Varying an antibody Fv against a Bacillales DUF4440 protein

The target, a DUF4440 domain-containing protein from Bacillales: MMLELQNRLYEFTRMHDDFISDWNHAMSSGDTSSVDRMSEDYYVAFFTRGNEKPAFFTKQEALNGMEQSVKHFIGSKKRFENRVIRLRDNENAVVFYELLIVKDENILARLFTIENWKFINGKWMIIRETEEPIS

The starting antibody Fv: VH: EVQLVQSGAEVKKPGSSVKVSCKASGYDIDKYFIHWVRQAPGQGLEWIGEIIPVLGLAKYNQKFKDRATLTVDKSTSTAYMELSSLRSEDTAVYYCARMISSYLKPEEGVWGQGTLVTVSS VL: DIQMTQSPSSVSASVGDRVTITCKASQSIGISLAWYQQKPGKSPKLLIYKAGNLGSGVPSRFSDSGSGTDFTLTISSLQPEDFATYFCQQYKSGPFTFGGGTKVEIK

Backbone model:
Amino acid sequence: MMLELQNRLYEFTRMHDDFISDWNHAMSSGDTSSVDRMSEDYYVAFFTRGNEKPAFFTKQEALNGMEQSVKHFIGSKKRFENRVIRLRDNENAVVFYELLIVKDENILARLFTIENWKFINGKWMIIRETEEPIS
Amino acid sequence: EVQLVQSGAEVKKPGSSVKVSCKASGYDIDKYFIHWVRQAPGQGLEWIGEIIPVLGLAKYNQKFKDRATLTVDKSTSTAYMELSSLRSEDTAVYYCARMISSYLKPEEGVWGQGTLVTVSS
Amino acid sequence: DIQMTQSPSSVSASVGDRVTITCKASQSIGISLAWYQQKPGKSPKLLIYKAGNLGSGVPSRFSDSGSGTDFTLTISSLQPEDFATYFCQQYKSGPFTFGGGTKVEIK
Repeated sequence: MMLELQNRLYEFTRMHDDFISDWNHAMSSGDTSSVDRMSEDYYVAFFTRGNEKPAFFTKQEALNGMEQSVKHFIGSKKRFENRVIRLRDNENAVVFYELLIVKDENILARLFTIENWKFINGKWMIIRETEEPIS
Repeated sequence: EVQLVQSGAEVKKPGSSVKVSCKASGYDIDKYFIHWVRQAPGQGLEWIGEIIPVLGLAKYNQKFKDRATLTVDKSTSTAYMELSSLRSEDTAVYYCARMISSYLKPEEGVWGQGTLVTVSS
Repeated sequence: DIQMTQSPSSVSASVGDRVTITCKASQSIGISLAWYQQKPGKSPKLLIYKAGNLGSGVPSRFSDSGSGTDFTLTISSLQPEDFATYFCQQYKSGPFTFGGGTKVEIK
């Protein structure tokens, strides 16, 4: 049990490192096709200051936003600061980080991001994200 | 159902500013980027810029960067384009739009009706 | 900035004619090109995007070809409702520039 979770955490962390690399490839190319970890029922909850309800993005709406975002920020890099990974069990993980979008050492955006991951059919998939801008 | 409804036509003097509104209805304005495009009489379309509503971040065509300001007011579901230091060549119809992506369904591509801005002395 | 060069600037045609409009990008845009139709006093209407994806309610007589830098819009058999101005737009990277337009007029 303990050793199995440690191996799972190691494997998840390496997968998530690849996910980060895939995002930065997308930021340089303007093409999000390599970022393909979103589950069938994936959604995003985006909280802005002063709002009681999030902007709720279905999978298709979120994929649209991701495509437009990499084109908006073309040539920038995503930095995943202070990343924390926690496995709840062998099939469920939570990731927190401070997302920075940076171009030429200028920070263009900062967001708190929480990702919920589930092991589905032999592959780690994001089932939802929560996002909150820092500004 | 999904609509972008713009403010009415404006006549402006050179050197002044104009602020065009674009009210979104039938959807949450935070869900889609808003683009601004203009068309001078008898001329083609010119992209001014775009705004990410959830972030309040705008990107501009370099031609307009010093004169254009894009904002969104979520409480009224309204996007704004302000253009300063107006010249006669800024006379155009100004459009707001939800624009193309790989994930856009046909009915999700929506343009406002346009706002004529006339700059004359 | 990616410049879009569209030709011809106008074409005079009859109902039933085949009309071909070309658009050249100053650098590769892959398949990130859209075609719009605009009638006088109206907002542009999406015709085709992402290489061959027709907009809602767009008839099959509209087609496109090309990738990279060279693109073509074809109307296989011109109908009375097709007399309009047509624009290409690249959406590879901002500024999302447009071609100069092609006015299709009745002969």

The site centres on a helical stretch of the target from Q60 to F73, beside strand residues that include F46, F56 and F57. Numbering is sequential along each chain, and changes are always in the antibody. Every structure and effect described here is computed, not measured. Each mutant is built from and compared with the parent sequence, meaning the best design so far.

Problem: What does heavy-chain F33→L/Y103→I do?

Solution: It is predicted to be very damaging. In the parent sequence, heavy-chain F33 rests against target Q68, S69 and H72, and heavy-chain Y103 against target L63, N64 and E67. The mutant cannot be placed reliably. Smaller aliphatic side chains probably cover the helix less well than rings, though either change could be responsible.

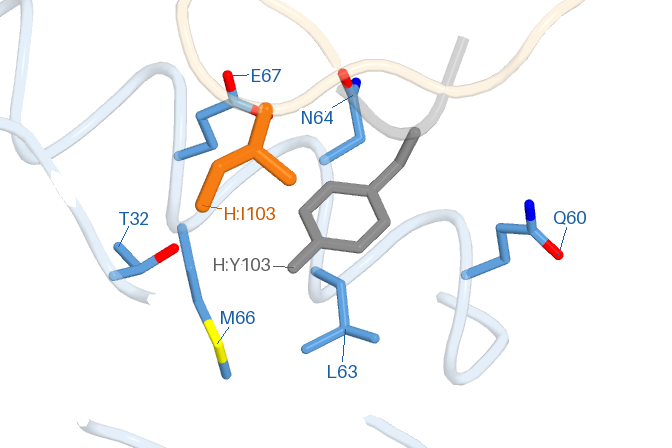
Heavy-chain Y103→I is overlaid on the parent's pose, with the old side chain gray, the new one orange and target residues, including L63, N64 and E67, blue. Each close-up shows one of several predicted models, with close polar atoms joined by dashes; the discussion ignores those that don't recur across predictions.

Problem: How does heavy-chain L55→Y/S101→R fare?

Solution: The modelled interaction gets much weaker, with no dependable pose. Heavy-chain L55 normally sits among hydrophobic target F46, L111 and P133, while heavy-chain S101 hydrogen-bonds to target N64. Both replacements are larger and may not fit.

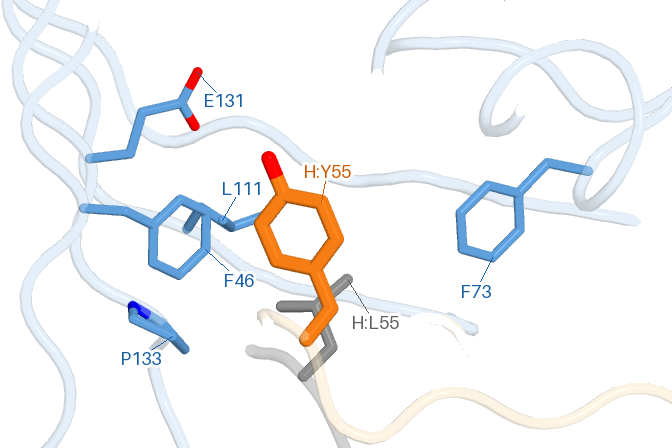
Heavy-chain L55→Y is drawn in the parent's pose near target F46, L111 and P133.

Problem: What follows from heavy-chain I52→R/S102→Y?

Solution: This mutant is far less likely to bind, by the model, and its placement is uncertain. Arginine brings length and charge to where isoleucine meets target H72 and F73. Tyrosine replaces a serine that holds target E67 through both backbone and hydroxyl, an arrangement that plausibly needs a short side chain.

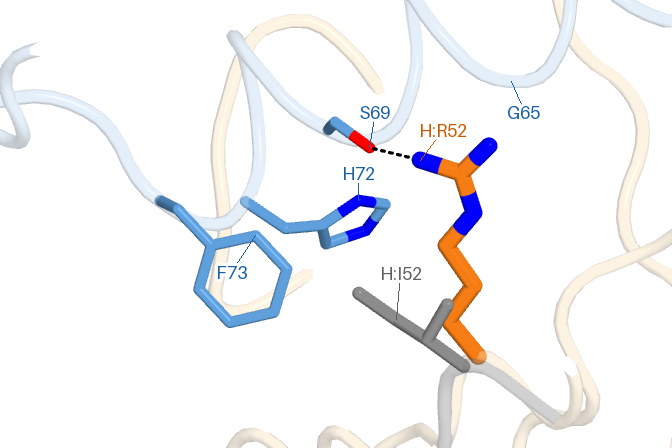
Heavy-chain I52→R appears with target S69, H72 and F73.

Problem: What about heavy-chain V54→W with light-chain A51→V?

Solution: The pair is predicted to be advantageous and enters the parent sequence. Tryptophan keeps valine's contacts with target F46 and F57 and also reaches G65, as suits a broad ring on an aromatic patch. Elsewhere, heavy-chain Y32 meets target N64, heavy-chain S101 bonds to target E67, and light-chain S93 touches target I74. Light-chain position 51 makes no lasting contact either way, so tryptophan is the likelier contributor, although this mutant does not isolate it.

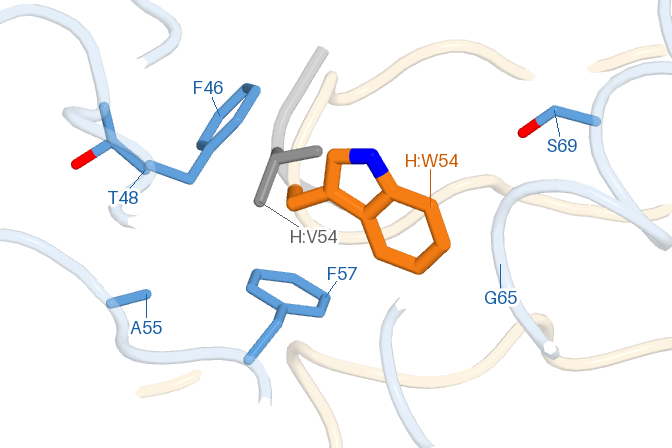
Heavy-chain V54→W is shown among target F46, F57 and G65.

Problem: What is the effect of heavy-chain Y32→Q/I52→N?

Solution: It is predicted to be tolerated, without gain, so the parent sequence stays. Glutamine trades tyrosine's packing against target E61 and N64 for a hydrogen bond to N64. Asparagine gives up target H72 and F73 and only grazes S69. Heavy-chain L104 loses target N64, but heavy-chain L55 picks up target F73 and L111, which may compensate.

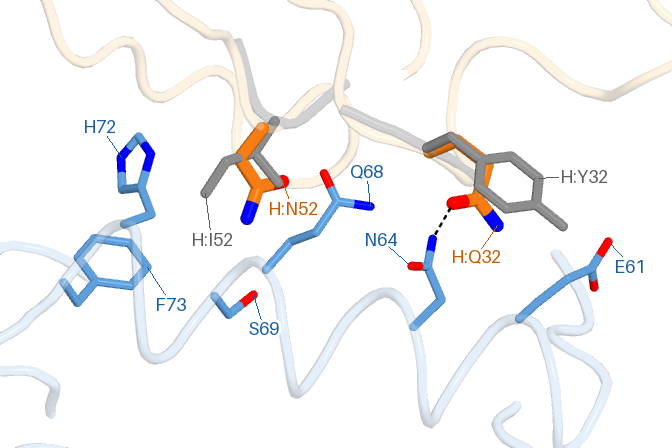
Heavy-chain Y32→Q/I52→N appears with target E61, N64, S69, H72 and F73.

Problem: How does heavy-chain K31→S/S101→F compare?

Solution: Binding becomes much less likely, by the model, and no clear pose emerges. The lysine forms a salt bridge with target E61, lies against target F57 and hydrogen-bonds to the backbone of target F56. Serine has neither its reach nor its charge, and phenylalanine lacks the hydroxyl that heavy-chain S101 offers target N64 and E67. Either loss could matter.

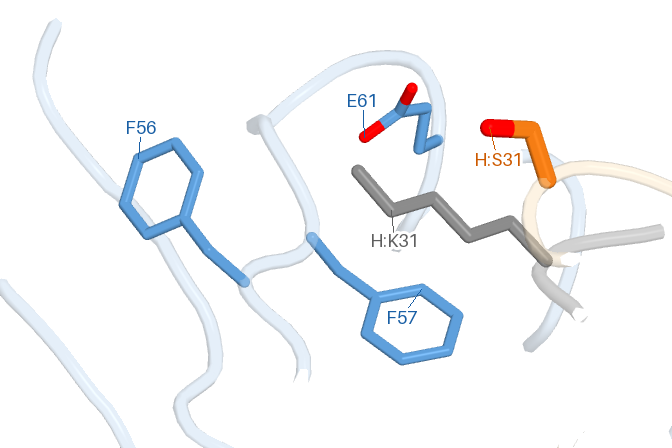
Heavy-chain K31→S is set in the parent's pose beside target F56, F57 and E61.

Problem: What happens with heavy-chain E50→L/S102→K?

Solution: The modelled interaction gets far weaker. The hydrogen bonds from glutamate to target H72 and from serine to target E67 disappear. The antibody docks differently, with leucine against target A55 and lysine just brushing target K53, suggesting that one or both original polar residues help set its orientation.

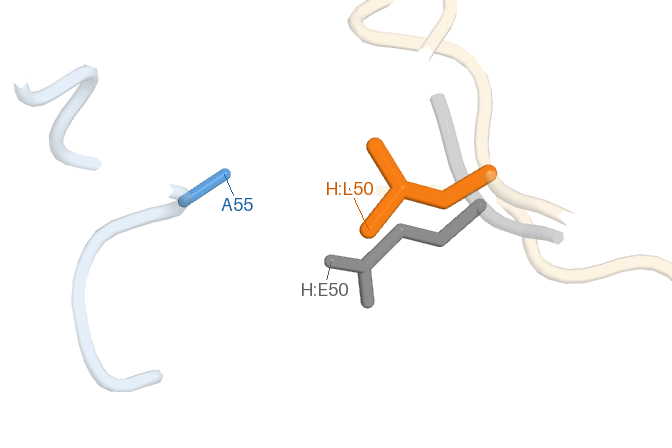
Heavy-chain E50→L is shown near target A55, with the parent overlaid on the mutant's pose.

Problem: What does heavy-chain K59→T with light-chain S93→W bring?

Solution: The combination is predicted to be severely damaging. The lysine lies against target H72 and bonds to its backbone, whereas threonine makes no persistent contact. Tryptophan keeps serine's contact with target I74 and adds target S29. That extra surface may fail to repay the lost bond, or may itself be unfavorable.

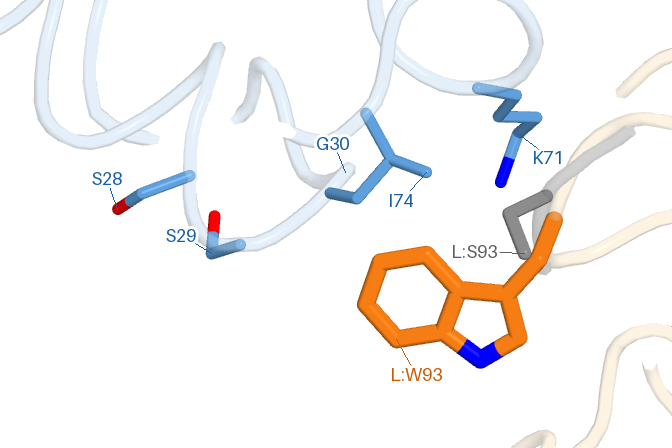
Light-chain S93→W appears with target S29, K71 and I74.

Problem: Where does heavy-chain W54→A/Y103→G lead?

Solution: The mutant is far less likely to bind, by the model, and has no trustworthy pose. One ring is removed from target F46, F57 and G65, and another from target L63, N64 and E67. Alanine and glycine presumably leave those surfaces uncovered, and glycine may also loosen its loop.

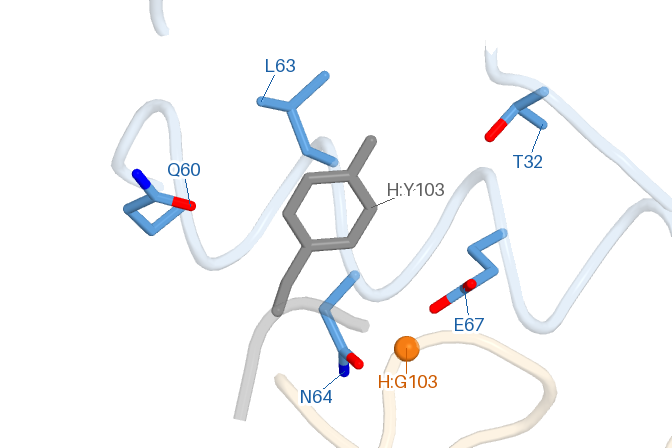
Heavy-chain Y103→G is overlaid on the parent's pose near target L63, N64 and E67.

Problem: How does heavy-chain K31→Y with light-chain G94→W turn out?

Solution: The predicted interaction is much weaker, and the docking is unresolved. Tyrosine cannot reproduce lysine's salt bridge to target E61. The glycine only skims target K71, and tryptophan may be too bulky there, but the two effects cannot be separated.

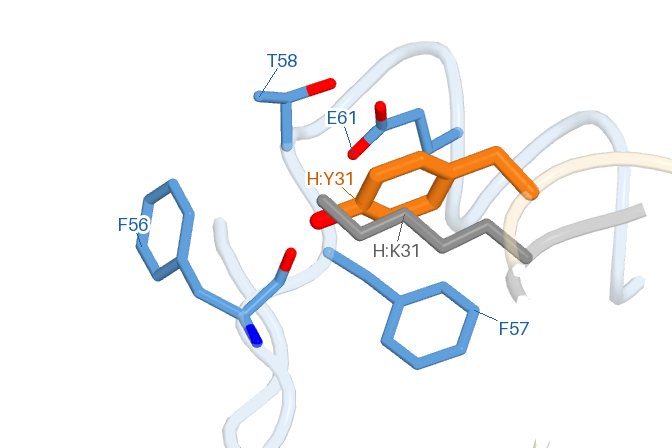
Heavy-chain K31→Y is drawn in the parent's pose with target F56, F57 and E61.

Problem: What comes of heavy-chain L55→A/S102→N?

Solution: It is predicted to be highly damaging, leaving no reliable pose. Alanine shortens the side chain that touches target F46. Asparagine is polar, but may not match the geometry of serine's hydrogen bonds to target E67.

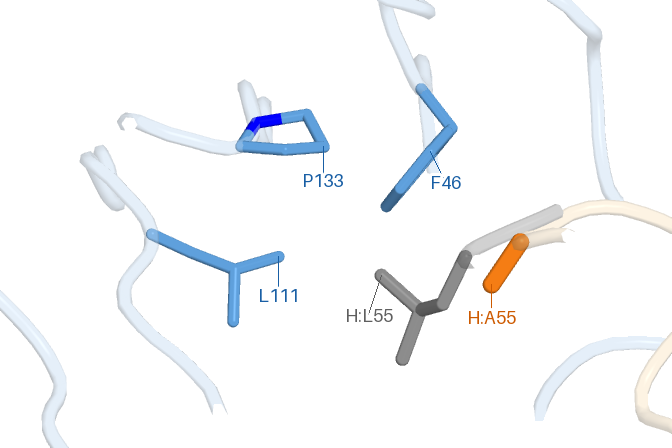
Heavy-chain L55→A is set in the parent's pose beside target F46, L111 and P133.

Problem: What about heavy-chain M99→L with light-chain S32→E?

Solution: The modelled interaction gets stronger, and both changes join the parent sequence. Where serine only grazes target K71, glutamate forms a salt bridge, and the backbone of light-chain K92 also bonds to that lysine. Leucine gives up methionine's marginal touch on target Q68. The new charge pair plausibly outweighs the glutamate's closeness to negative target E67, as well as the lost contacts of heavy-chain Y32 with target N64 and heavy-chain S101 with target E67. The leucine may also help indirectly.

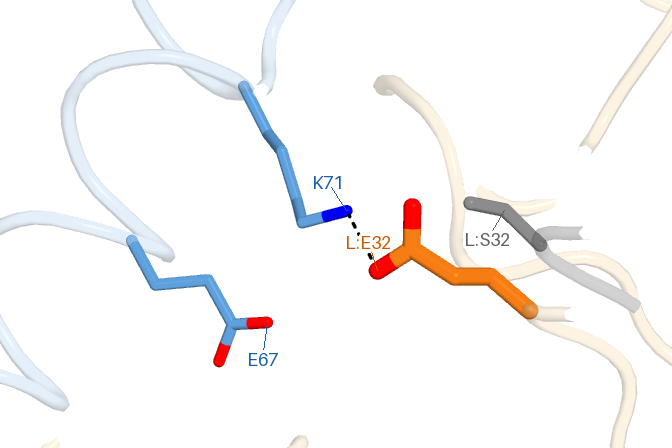
Light-chain S32→E appears with target E67 and K71.

Problem: What does heavy-chain W54→L/G109→I do?

Solution: This mutant is less likely to bind, by the model. Leucine retains target F46 and F57 and exchanges G65 for T48, while light-chain K92 loses its bond to target K71. Heavy-chain position 109 has no stable contact before or after. Leucine may cover the aromatic patch less fully than tryptophan.

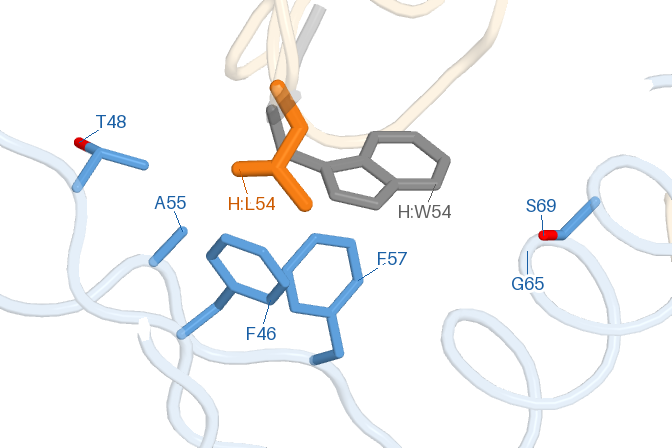
Heavy-chain W54→L is shown among target F46, T48, F57 and G65.

Problem: And how does heavy-chain W54→L/L57→I fare?

Solution: The modelled interaction gets weaker. The new leucine touches target F46 and F57 but not G65, and isoleucine preserves the contact with target F73. Heavy-chain F33 and L55 gain target S69 and P133 respectively, while heavy-chain L104 loses target N64. Two setbacks sharing W54→L point to the missing tryptophan, without proving it.

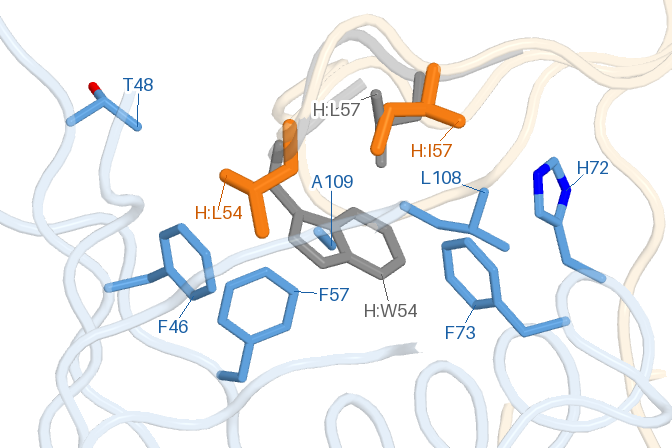
Heavy-chain W54→L/L57→I appears with target F46, F57 and F73.

Problem: What results from heavy-chain L104→S with light-chain G94→L?

Solution: The mutant is more likely to bind, by the model, and becomes the parent sequence. Serine turns a packing contact with target N64 into a hydrogen bond, which suits that amide. The new leucine lies against target K71, which glycine scarcely reaches. Heavy-chain H35 gains a bond to target Q68, and heavy-chain F33 meets target S69. Together these gains seem to outweigh the costs: heavy-chain K59 nears like-charged target K103, heavy-chain W54 leaves target G65, and light-chain K92 and F96 release target K71.

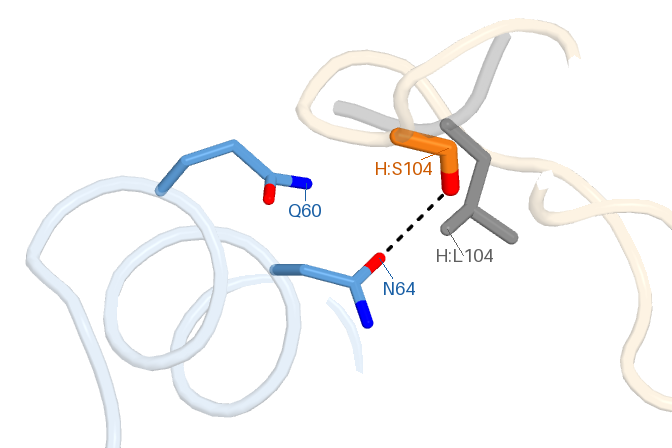
Heavy-chain L104→S is shown beside target Q60 and N64.

Problem: How does heavy-chain D30→Y/L57→F compare?

Solution: The modelled interaction is about the same, and neither change is kept. Tyrosine settles against target T48, where aspartate only brushes T48 and F57. Phenylalanine keeps target F73 and adds L108 and A109, and heavy-chain W54 regains target G65. The contacts do not explain why this extra packing brings no gain.

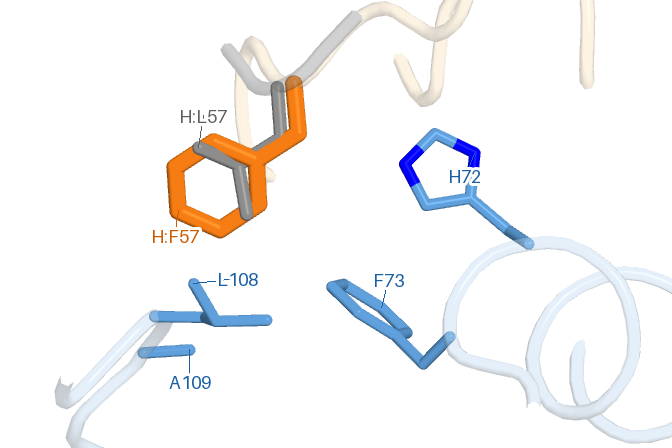
Heavy-chain L57→F appears with target F73, L108 and A109.

Problem: What happens with heavy-chain K31→L/H35→Y?

Solution: The pair is predicted to be very damaging, with no settled pose. Leucine cannot pair with the charge of target E61 or replace lysine's bond to the target F56 backbone. Tyrosine may be too large to preserve histidine's bond to target Q68.

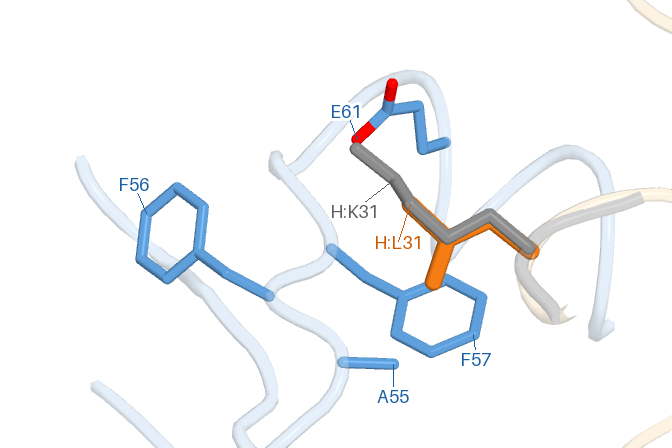
Heavy-chain K31→L is overlaid on the parent's pose near target F56, F57 and E61.

The best design carries heavy-chain V54→W/M99→L/L104→S and light-chain S32→E/A51→V/G94→L. By the model it is far more likely to bind than the start, and its interface is predicted with confidence.

Its sequence: VH: EVQLVQSGAEVKKPGSSVKVSCKASGYDIDKYFIHWVRQAPGQGLEWIGEIIPWLGLAKYNQKFKDRATLTVDKSTSTAYMELSSLRSEDTAVYYCARLISSYSKPEEGVWGQGTLVTVSS VL: DIQMTQSPSSVSASVGDRVTITCKASQSIGIELAWYQQKPGKSPKLLIYKVGNLGSGVPSRFSDSGSGTDFTLTISSLQPEDFATYFCQQYKSLPFTFGGGTKVEIK

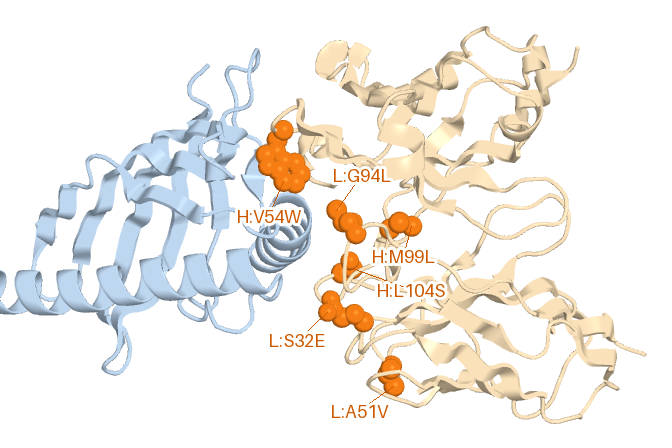
The whole final complex shows the target in pale blue, the antibody in pale orange and side chains that differ from the start as orange spheres.

Because the changes come in pairs, preferences at single positions remain inferences. On the target's strands, the predictions favor hydrophobic cover, with heavy-chain W54 over target F46 and F57 and heavy-chain L55 alongside. Along the helix, they favor aromatic rings at heavy-chain 33 and 103, and small hydroxyl side chains at heavy-chain 101, 102 and 104 facing target N64 and E67. They also favor matched polar partners: heavy-chain K31 for target E61, heavy-chain H35 for target Q68, heavy-chain E50 and K59 for target H72, and light-chain E32, supported by packing from light-chain L94, for target K71.

Heavy-chain 30, 32, 52 and 57 appear to allow some variation. The predictions argue against shrinking the key rings, crowding the serines at heavy-chain 101 and 102, or removing the lysines that reach target E61 and H72.